The target is a glyoxalase-like domain-containing protein from Actinomycetes; the sequence shown may be one domain of it.

Target sequence: MTSTRLAMTTIDCADVGAESAFWAALLELEVVATDHESYAMLRGSEGPALGFGRVEGYEPPPWPNEGGTKQFHLDVAVADVAAAEARAVELGATLADPQPGETWRVLLDPAGHPFCLTDASSWG

Starting binder, the first reference: GEEEYKFEDEKDRKKFKKLVDEFYEAYKEAYERAKKKGYRLSKEDVKELEKIFLQMKELVKKADPESKEARLAVAAANFLAREPVV

Everything reported here, structures and effects alike, is computed from predicted models judged at the binding interface, not measured in the laboratory.

### Mutant 1: p.Leu54Thr/p.Lys57Tyr

Owing to p.Leu54Thr/p.Lys57Tyr, the complex is predicted to weaken greatly, and the reference stays. Both residues sit on the binder's helix 2. In the reference, Leu54 packs against target Thr103, while Lys57 forms a salt bridge with target Asp119 and hydrogen-bonds to target Ser121 and Ser122. The mutant's modelled pose is too uncertain to show what replaces these contacts. One plausible reason is that tyrosine has no positive charge to offer Asp119.

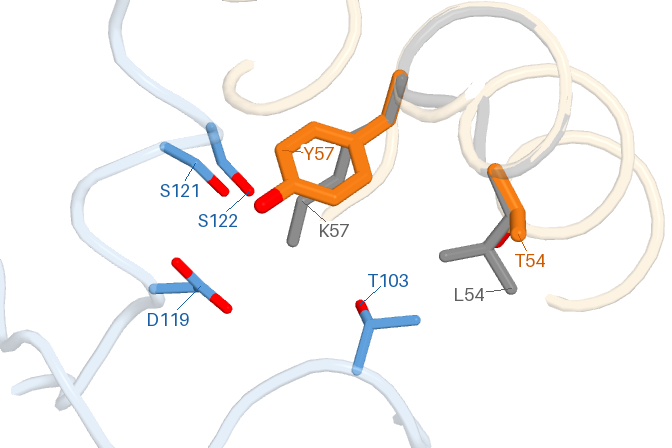
Binder mutations p.Leu54Thr and p.Lys57Tyr near target Thr103, Asp119, Ser121 and Ser122, laid onto the earlier pose (old side chains gray, new ones orange, target blue). Each close-up shows one of several predicted models, with close polar atoms joined by dashes; only those that persist from model to model count as bonds in the text.

### Mutant 2: p.Leu54Thr/p.Ala81Met

LOG variant=p.Leu54Thr/p.Ala81Met outcome: binder predicted tighter than the reference. This mutant becomes the new reference. Thr54, on helix 2, only grazes target Thr103, where leucine packed properly. On helix 3, Ala81 lightly touches target Trp104; Met81 lightly touches both Thr103 and Trp104. Elsewhere, binder Val74 gains packing on target Gly124 and Arg82 loses packing on target Trp123. These small shifts don't clearly explain the gain. Still, p.Leu54Thr is evidently tolerated here, which throws suspicion for mutant 1 onto p.Lys57Tyr.

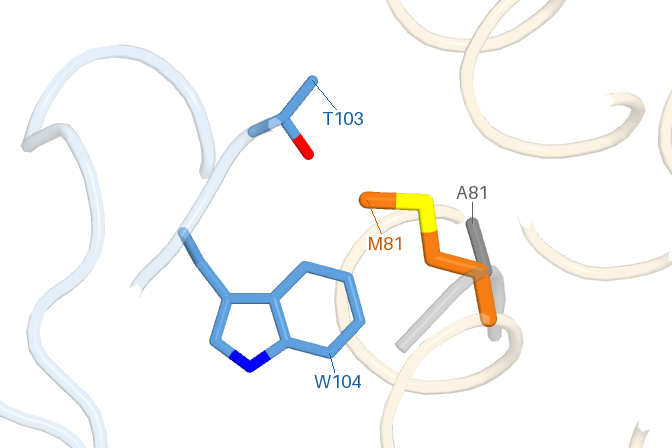
Binder mutation p.Ala81Met near target Thr103 and Trp104.

### Mutant 3: p.Phe53Arg/p.Glu83Arg

Here's the takeaway for p.Phe53Arg/p.Glu83Arg: binding is predicted to deteriorate sharply, so the reference stays. Phe53, on helix 2, packs on target Ser122. Glu83, on helix 3, forms a salt bridge with target Lys70, and its backbone hydrogen-bonds to the same residue. No trustworthy pose emerges for the mutant. Arg83 would probably set one positive charge against another at Lys70, although the pair doesn't show how much Arg53 contributes.

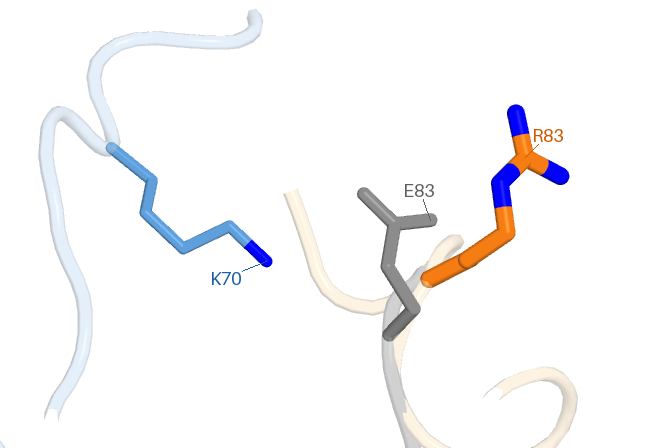
Binder mutation p.Glu83Arg near target Lys70, laid onto the earlier pose.

### Mutant 4: p.Arg40Gln/p.Glu50Tyr

Owing to p.Arg40Gln/p.Glu50Tyr, the complex is predicted to weaken greatly, and the reference is kept. Arg40, in a loop, makes only light contact with target Pro64, Asn65 and Glu66. Glu50, on helix 2, is far busier: it packs along target Gly101 to Trp104, and its side chain hydrogen-bonds to the backbone of Glu102 and Thr103 and to Thr103's side chain. The mutant's pose can't be read with confidence. Tyrosine lacks glutamate's negative carboxylate, so it probably can't replace that network.

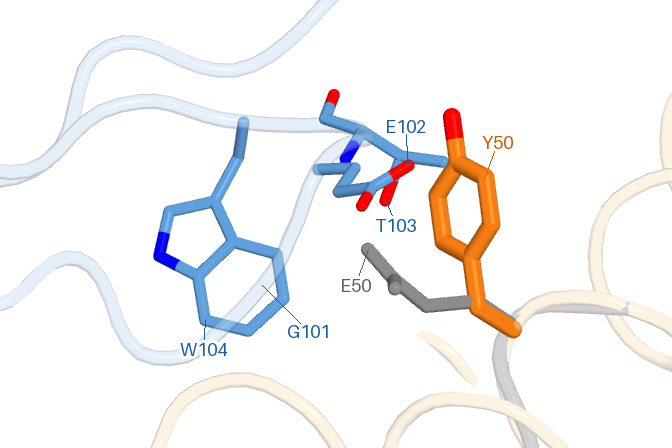
Binder mutation p.Glu50Tyr near target Gly101, Glu102, Thr103 and Trp104, laid onto the earlier pose.

### Mutant 5: p.Lys57Arg/p.Arg71Phe

LOG variant=p.Lys57Arg/p.Arg71Phe outcome: binder predicted much looser than the reference, which stays in place. In the reference, Lys57 on helix 2 packs on target Ser121 and Ser122 and hydrogen-bonds to both. Arg71, on helix 3, packs on target Gly124. The prediction doesn't settle on a pose for the mutant. Arginine keeps lysine's positive charge, so lost charge can't be the trouble at 57. Whether the damage comes from there or from Phe71 remains open.

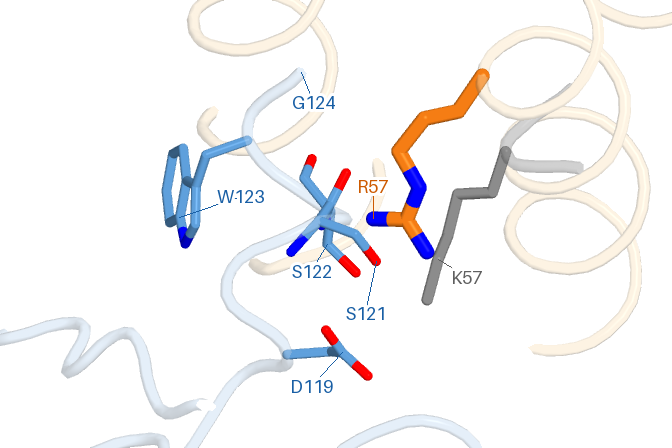
Binder mutation p.Lys57Arg near target Asp119 and Ser121 to Gly124, laid onto the earlier pose.

### Mutant 6: p.Arg71Ser/p.Val74Arg

Here's the takeaway for p.Arg71Ser/p.Val74Arg: binding is predicted to deteriorate sharply, and the reference holds its place. Both residues lie on helix 3. Arg71 packs on target Gly124; Val74 packs on target Ser122 and Gly124. The mutant's new contacts are unknown, because its pose is unreliable. Arginine is much larger than valine, and charged, so it may not fit where Val74 packs.

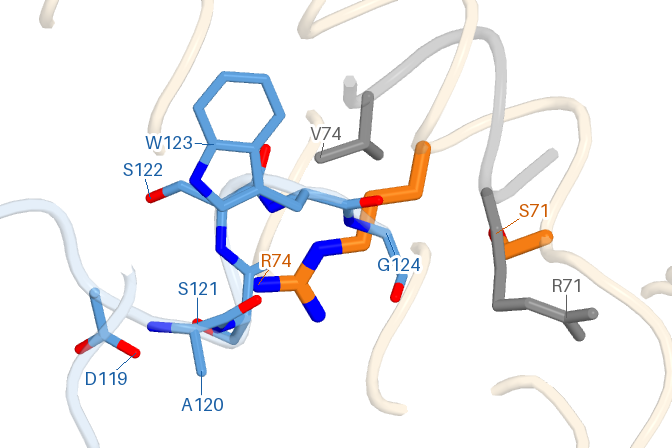
Binder mutations p.Arg71Ser and p.Val74Arg near target residues Asp119 to Gly124, laid onto the earlier pose.

### Mutant 7: p.Arg40Lys/p.Arg82Glu

Owing to p.Arg40Lys/p.Arg82Glu, the complex is predicted to weaken greatly; the reference remains. Loop residue Arg40 again makes only light contact with target Pro64, Asn65 and Glu66. Arg82, on helix 3, forms a salt bridge with target Asp75 and packs on target Trp104 and Thr118. No dependable pose is available for the mutant. Glutamate reverses the charge at 82, which would likely turn attraction to Asp75 into repulsion.

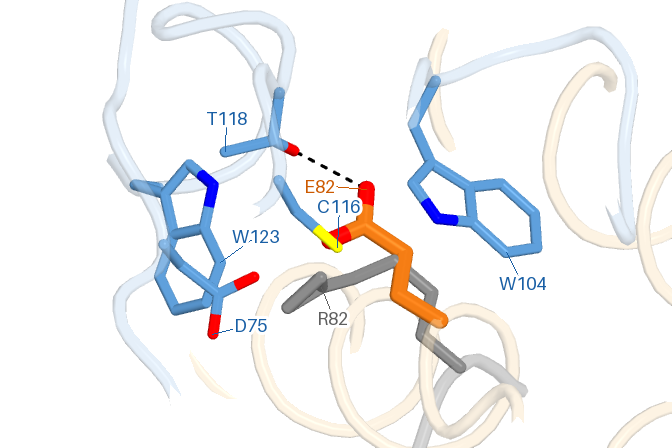
Binder mutation p.Arg82Glu near target Asp75, Trp104, Cys116, Thr118 and Trp123.

### Mutant 8: p.Lys28Glu/p.Arg71Lys

LOG variant=p.Lys28Glu/p.Arg71Lys outcome: binder predicted tighter than the reference. It takes over as the reference. Residue 28, on helix 1, has no lasting contact with the target before or after. Residue 71, on helix 3, packs on target Gly124 as either arginine or lysine, and keeps its positive charge. Meanwhile, binder Glu50 loses packing on target Trp104. The contacts therefore show that Lys71 is a workable substitute, but not where the improvement comes from.

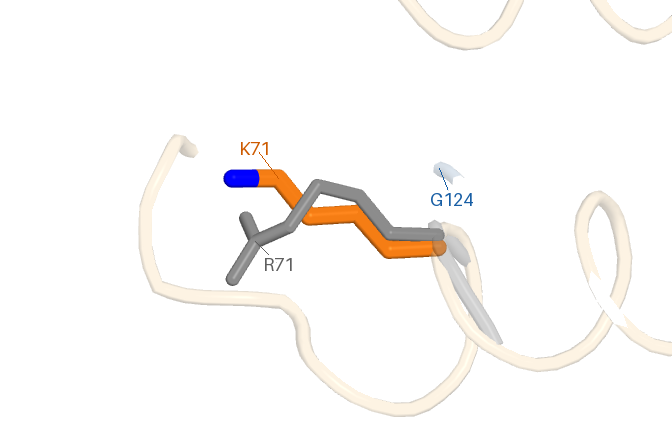
Binder mutation p.Arg71Lys near target Gly124.

### Mutant 9: p.Ala75Ile/p.Glu83Lys

Here's the takeaway for p.Ala75Ile/p.Glu83Lys: binding is predicted to deteriorate sharply, and the reference stays. Both positions are on helix 3. Ile75 keeps alanine's packing on target Trp123 and adds Gly124. Lys83, by contrast, loses both the salt bridge and the backbone hydrogen bond to target Lys70. Farther off, Arg40 and Asn78 lose hydrogen bonds to the backbone of target Asn65 and Ser122, and Val86 loses packing on target Trp104, while Met81 gains it. Like charges at binder Lys83 and target Lys70 are a likely contributor.

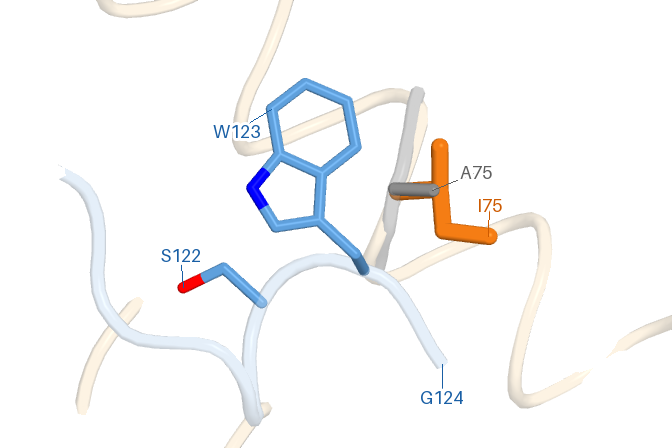
Binder mutation p.Ala75Ile near target Ser122, Trp123 and Gly124.

### Mutant 10: p.Arg40Lys/p.Glu50Asp

Owing to p.Arg40Lys/p.Glu50Asp, the complex is predicted to weaken greatly, leaving the reference unchanged. In this reference, Arg40's side chain hydrogen-bonds to the backbone of target Asn65. Glu50 packs on target Gly101 and Thr103 and holds its hydrogen bonds to Glu102 and Thr103. The mutant yields no firm pose. Aspartate has glutamate's charge on a shorter side chain, so it may fall short of those partners.

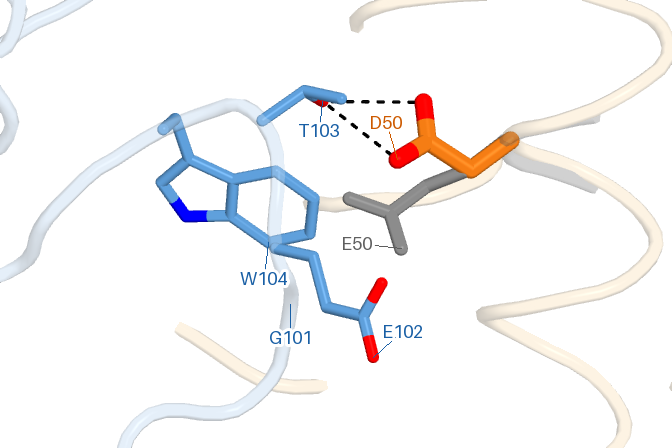
Binder mutation p.Glu50Asp near target Gly101, Glu102, Thr103 and Trp104.

### Mutant 11: p.Phe53His/p.Leu72Arg

LOG variant=p.Phe53His/p.Leu72Arg outcome: binder predicted tighter than the reference, and it becomes the new one. On helix 2, His53 packs on target Ser122 just as Phe53 did. Residue 72, on helix 3, has no lasting target contact in either form. Glu50 regains packing on target Trp104, while Asn78 loses a hydrogen bond to the backbone of target Ser122. Histidine's polar aromatic ring may suit the serine, but the contacts don't settle which mutation helps.

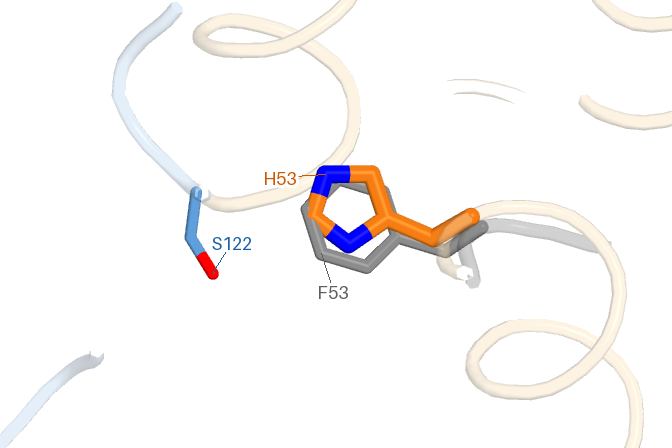
Binder mutation p.Phe53His near target Ser122.

### Mutant 12: p.Glu3Gly/p.Glu4Tyr

Here's the takeaway for p.Glu3Gly/p.Glu4Tyr: binding is predicted to hold steady, and the reference is retained. Both residues belong to the loop at the start of the binder, and neither has a lasting target contact before or after. That distance from the interface probably explains why a change of size and charge matters so little.

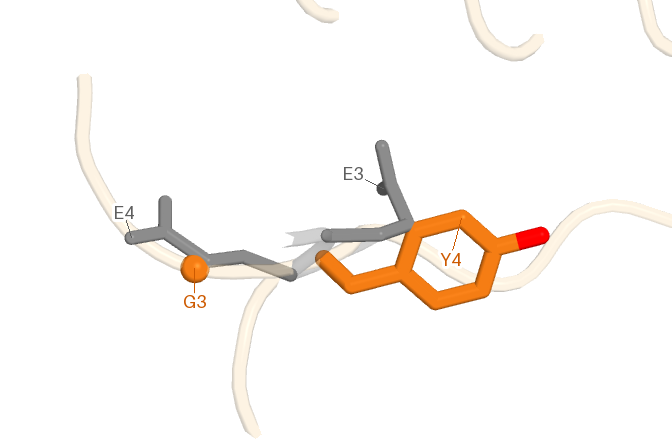
Binder mutations p.Glu3Gly and p.Glu4Tyr, with the old binder laid onto the new pose and no target residue close enough to be drawn.

### Mutant 13: p.Arg82Glu/p.Glu83Met

Owing to p.Arg82Glu/p.Glu83Met, the complex is predicted to weaken, and the reference stays. On helix 3, Glu82 still packs on target Trp104 but now places a negative charge close to target Asp75, where Arg82 had a salt bridge. Met83 gives up the salt bridge with target Lys70. Nearby, Met81 gains packing on Trp104 and Val86 loses it. The loss of two charge pairs is the likeliest reason, though their shares can't be separated.

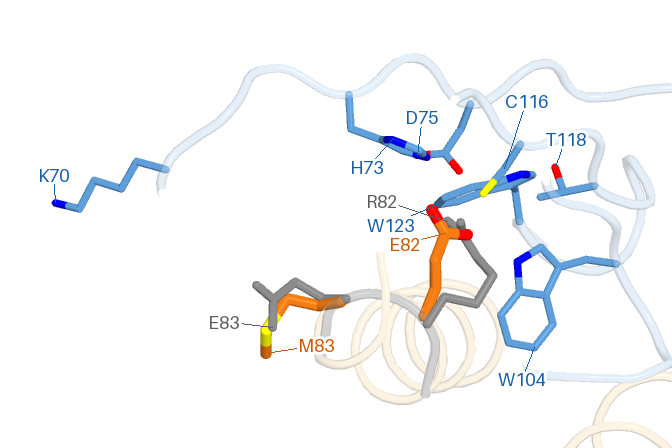
Binder mutations p.Arg82Glu and p.Glu83Met near target Lys70, His73, Asp75, Trp104, Cys116, Thr118 and Trp123.

### Mutant 14: p.Tyr27Phe/p.Glu66Asp

LOG variant=p.Tyr27Phe/p.Glu66Asp outcome: binder predicted on par with the reference, which is kept. Tyr27 lies on helix 1, and the binder's own Glu66 in a loop. Neither position has a lasting target contact in either form. Both swaps are also conservative: one keeps the aromatic ring, the other the negative charge.

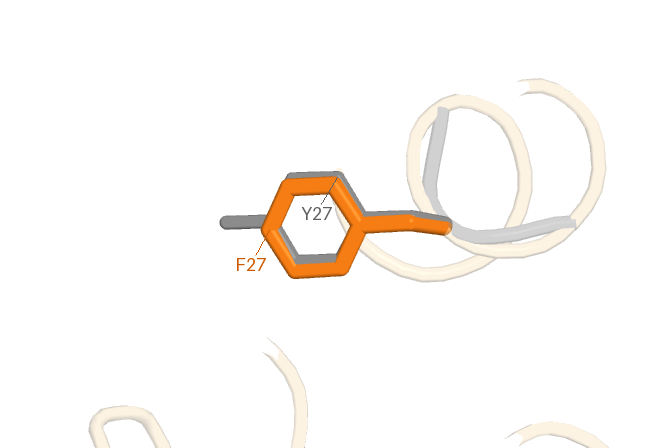
Binder mutation p.Tyr27Phe, with no target residue close enough to be drawn.

### Mutant 15: p.Val74Pro/p.Asn78Val

Here's the takeaway for p.Val74Pro/p.Asn78Val: binding is predicted to deteriorate sharply, so the reference stands. On helix 3, Val74 packs on target Ser122 and Gly124, and Asn78 packs on Ser122. The mutant's pose is too doubtful to interpret. Proline commonly disrupts helices, so Pro74 may disturb the very segment that presents these residues.

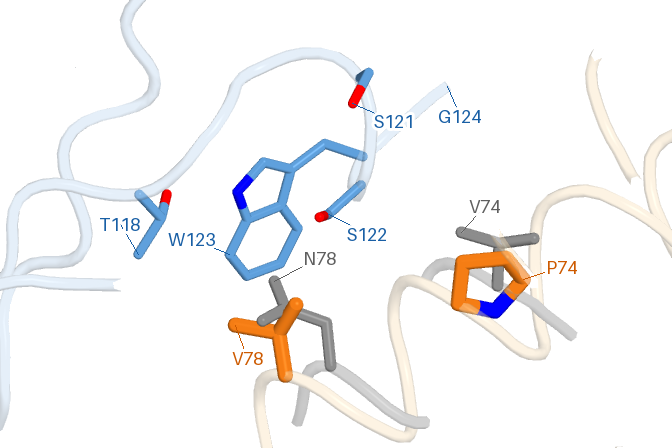
Binder mutations p.Val74Pro and p.Asn78Val near target Thr118 and Ser121 to Gly124.

### Mutant 16: p.Asn78Glu/p.Arg82Tyr

Owing to p.Asn78Glu/p.Arg82Tyr, the complex is predicted to weaken greatly, and the reference remains. Asn78 packs on target Ser122; Arg82 pairs with target Asp75 and packs on target Trp104 and Thr118. What the new side chains do is unclear, as the model gives no reliable pose. Tyrosine could still offer an aromatic surface, but not the positive charge that Asp75 appears to favor.

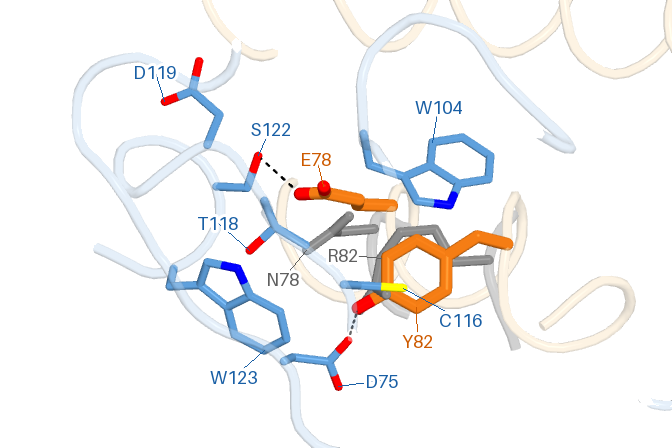
Binder mutations p.Asn78Glu and p.Arg82Tyr near target Asp75, Trp104, Cys116, Thr118, Asp119, Ser122 and Trp123.

### Mutant 17: p.Arg82Val/p.Val86Tyr

LOG variant=p.Arg82Val/p.Val86Tyr outcome: binder predicted much looser than the reference, which is kept. Val82 still packs on target Trp104 but loses the salt bridge with Asp75 and the packing on Thr118. Val86, in the closing loop, packs on target Trp63, His73, Trp104 and Cys116; Tyr86 packs on Pro100 instead, though its backbone hydrogen bond with Asn65 survives. Binder Lys43 and Val85 also lose contacts, with target Gln99 and Trp104. Tyrosine is probably too bulky for valine's place.

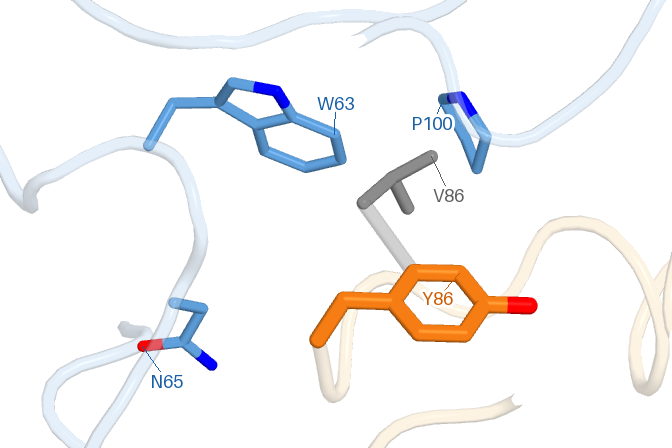
Binder mutation p.Val86Tyr near target Trp63, Asn65 and Pro100, with the old binder laid onto the new pose.

### The final reference

Mutant 11 is the overall best, predicted far better than the starting binder. It carries p.Lys28Glu, p.Phe53His, p.Leu54Thr, p.Arg71Lys, p.Leu72Arg and p.Ala81Met.

Final binder: GEEEYKFEDEKDRKKFKKLVDEFYEAYEEAYERAKKKGYRLSKEDVKELEKIHTQMKELVKKADPESKEAKRAVAAANFLMREPVV

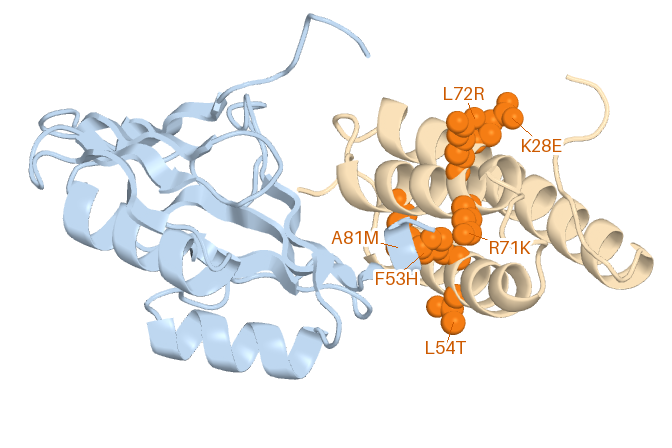
The whole final complex, with the target pale blue, the binder pale orange and the side chains that differ from the start shown as orange spheres.

### What this target wants from a binder

The predictions favor charges matched to the target: arginine at 82 for Asp75, and glutamate at 83 for Lys70. Every replacement tried at either position belongs to a weakened mutant, though always alongside a second mutation. They also favor glutamate at 50, where both tyrosine and the shorter aspartate appear in failures, and lysine at 57, facing Ser121 and Ser122, where even arginine does.

Along helix 3, a positive side chain at 71, valine at 74 and asparagine at 78 look safest; avoid proline or bulky charge at 74. Position 53 accepts phenylalanine or histidine against Ser122. At 86, a compact nonpolar side chain suits the pocket lined by Trp63, His73, Trp104 and Cys116. Arg40 contacts Asn65, but its importance is unresolved, since it changes only alongside Glu50 or Arg82. Positions 3, 4, 27 and 66, away from the interface, tolerate the changes tried.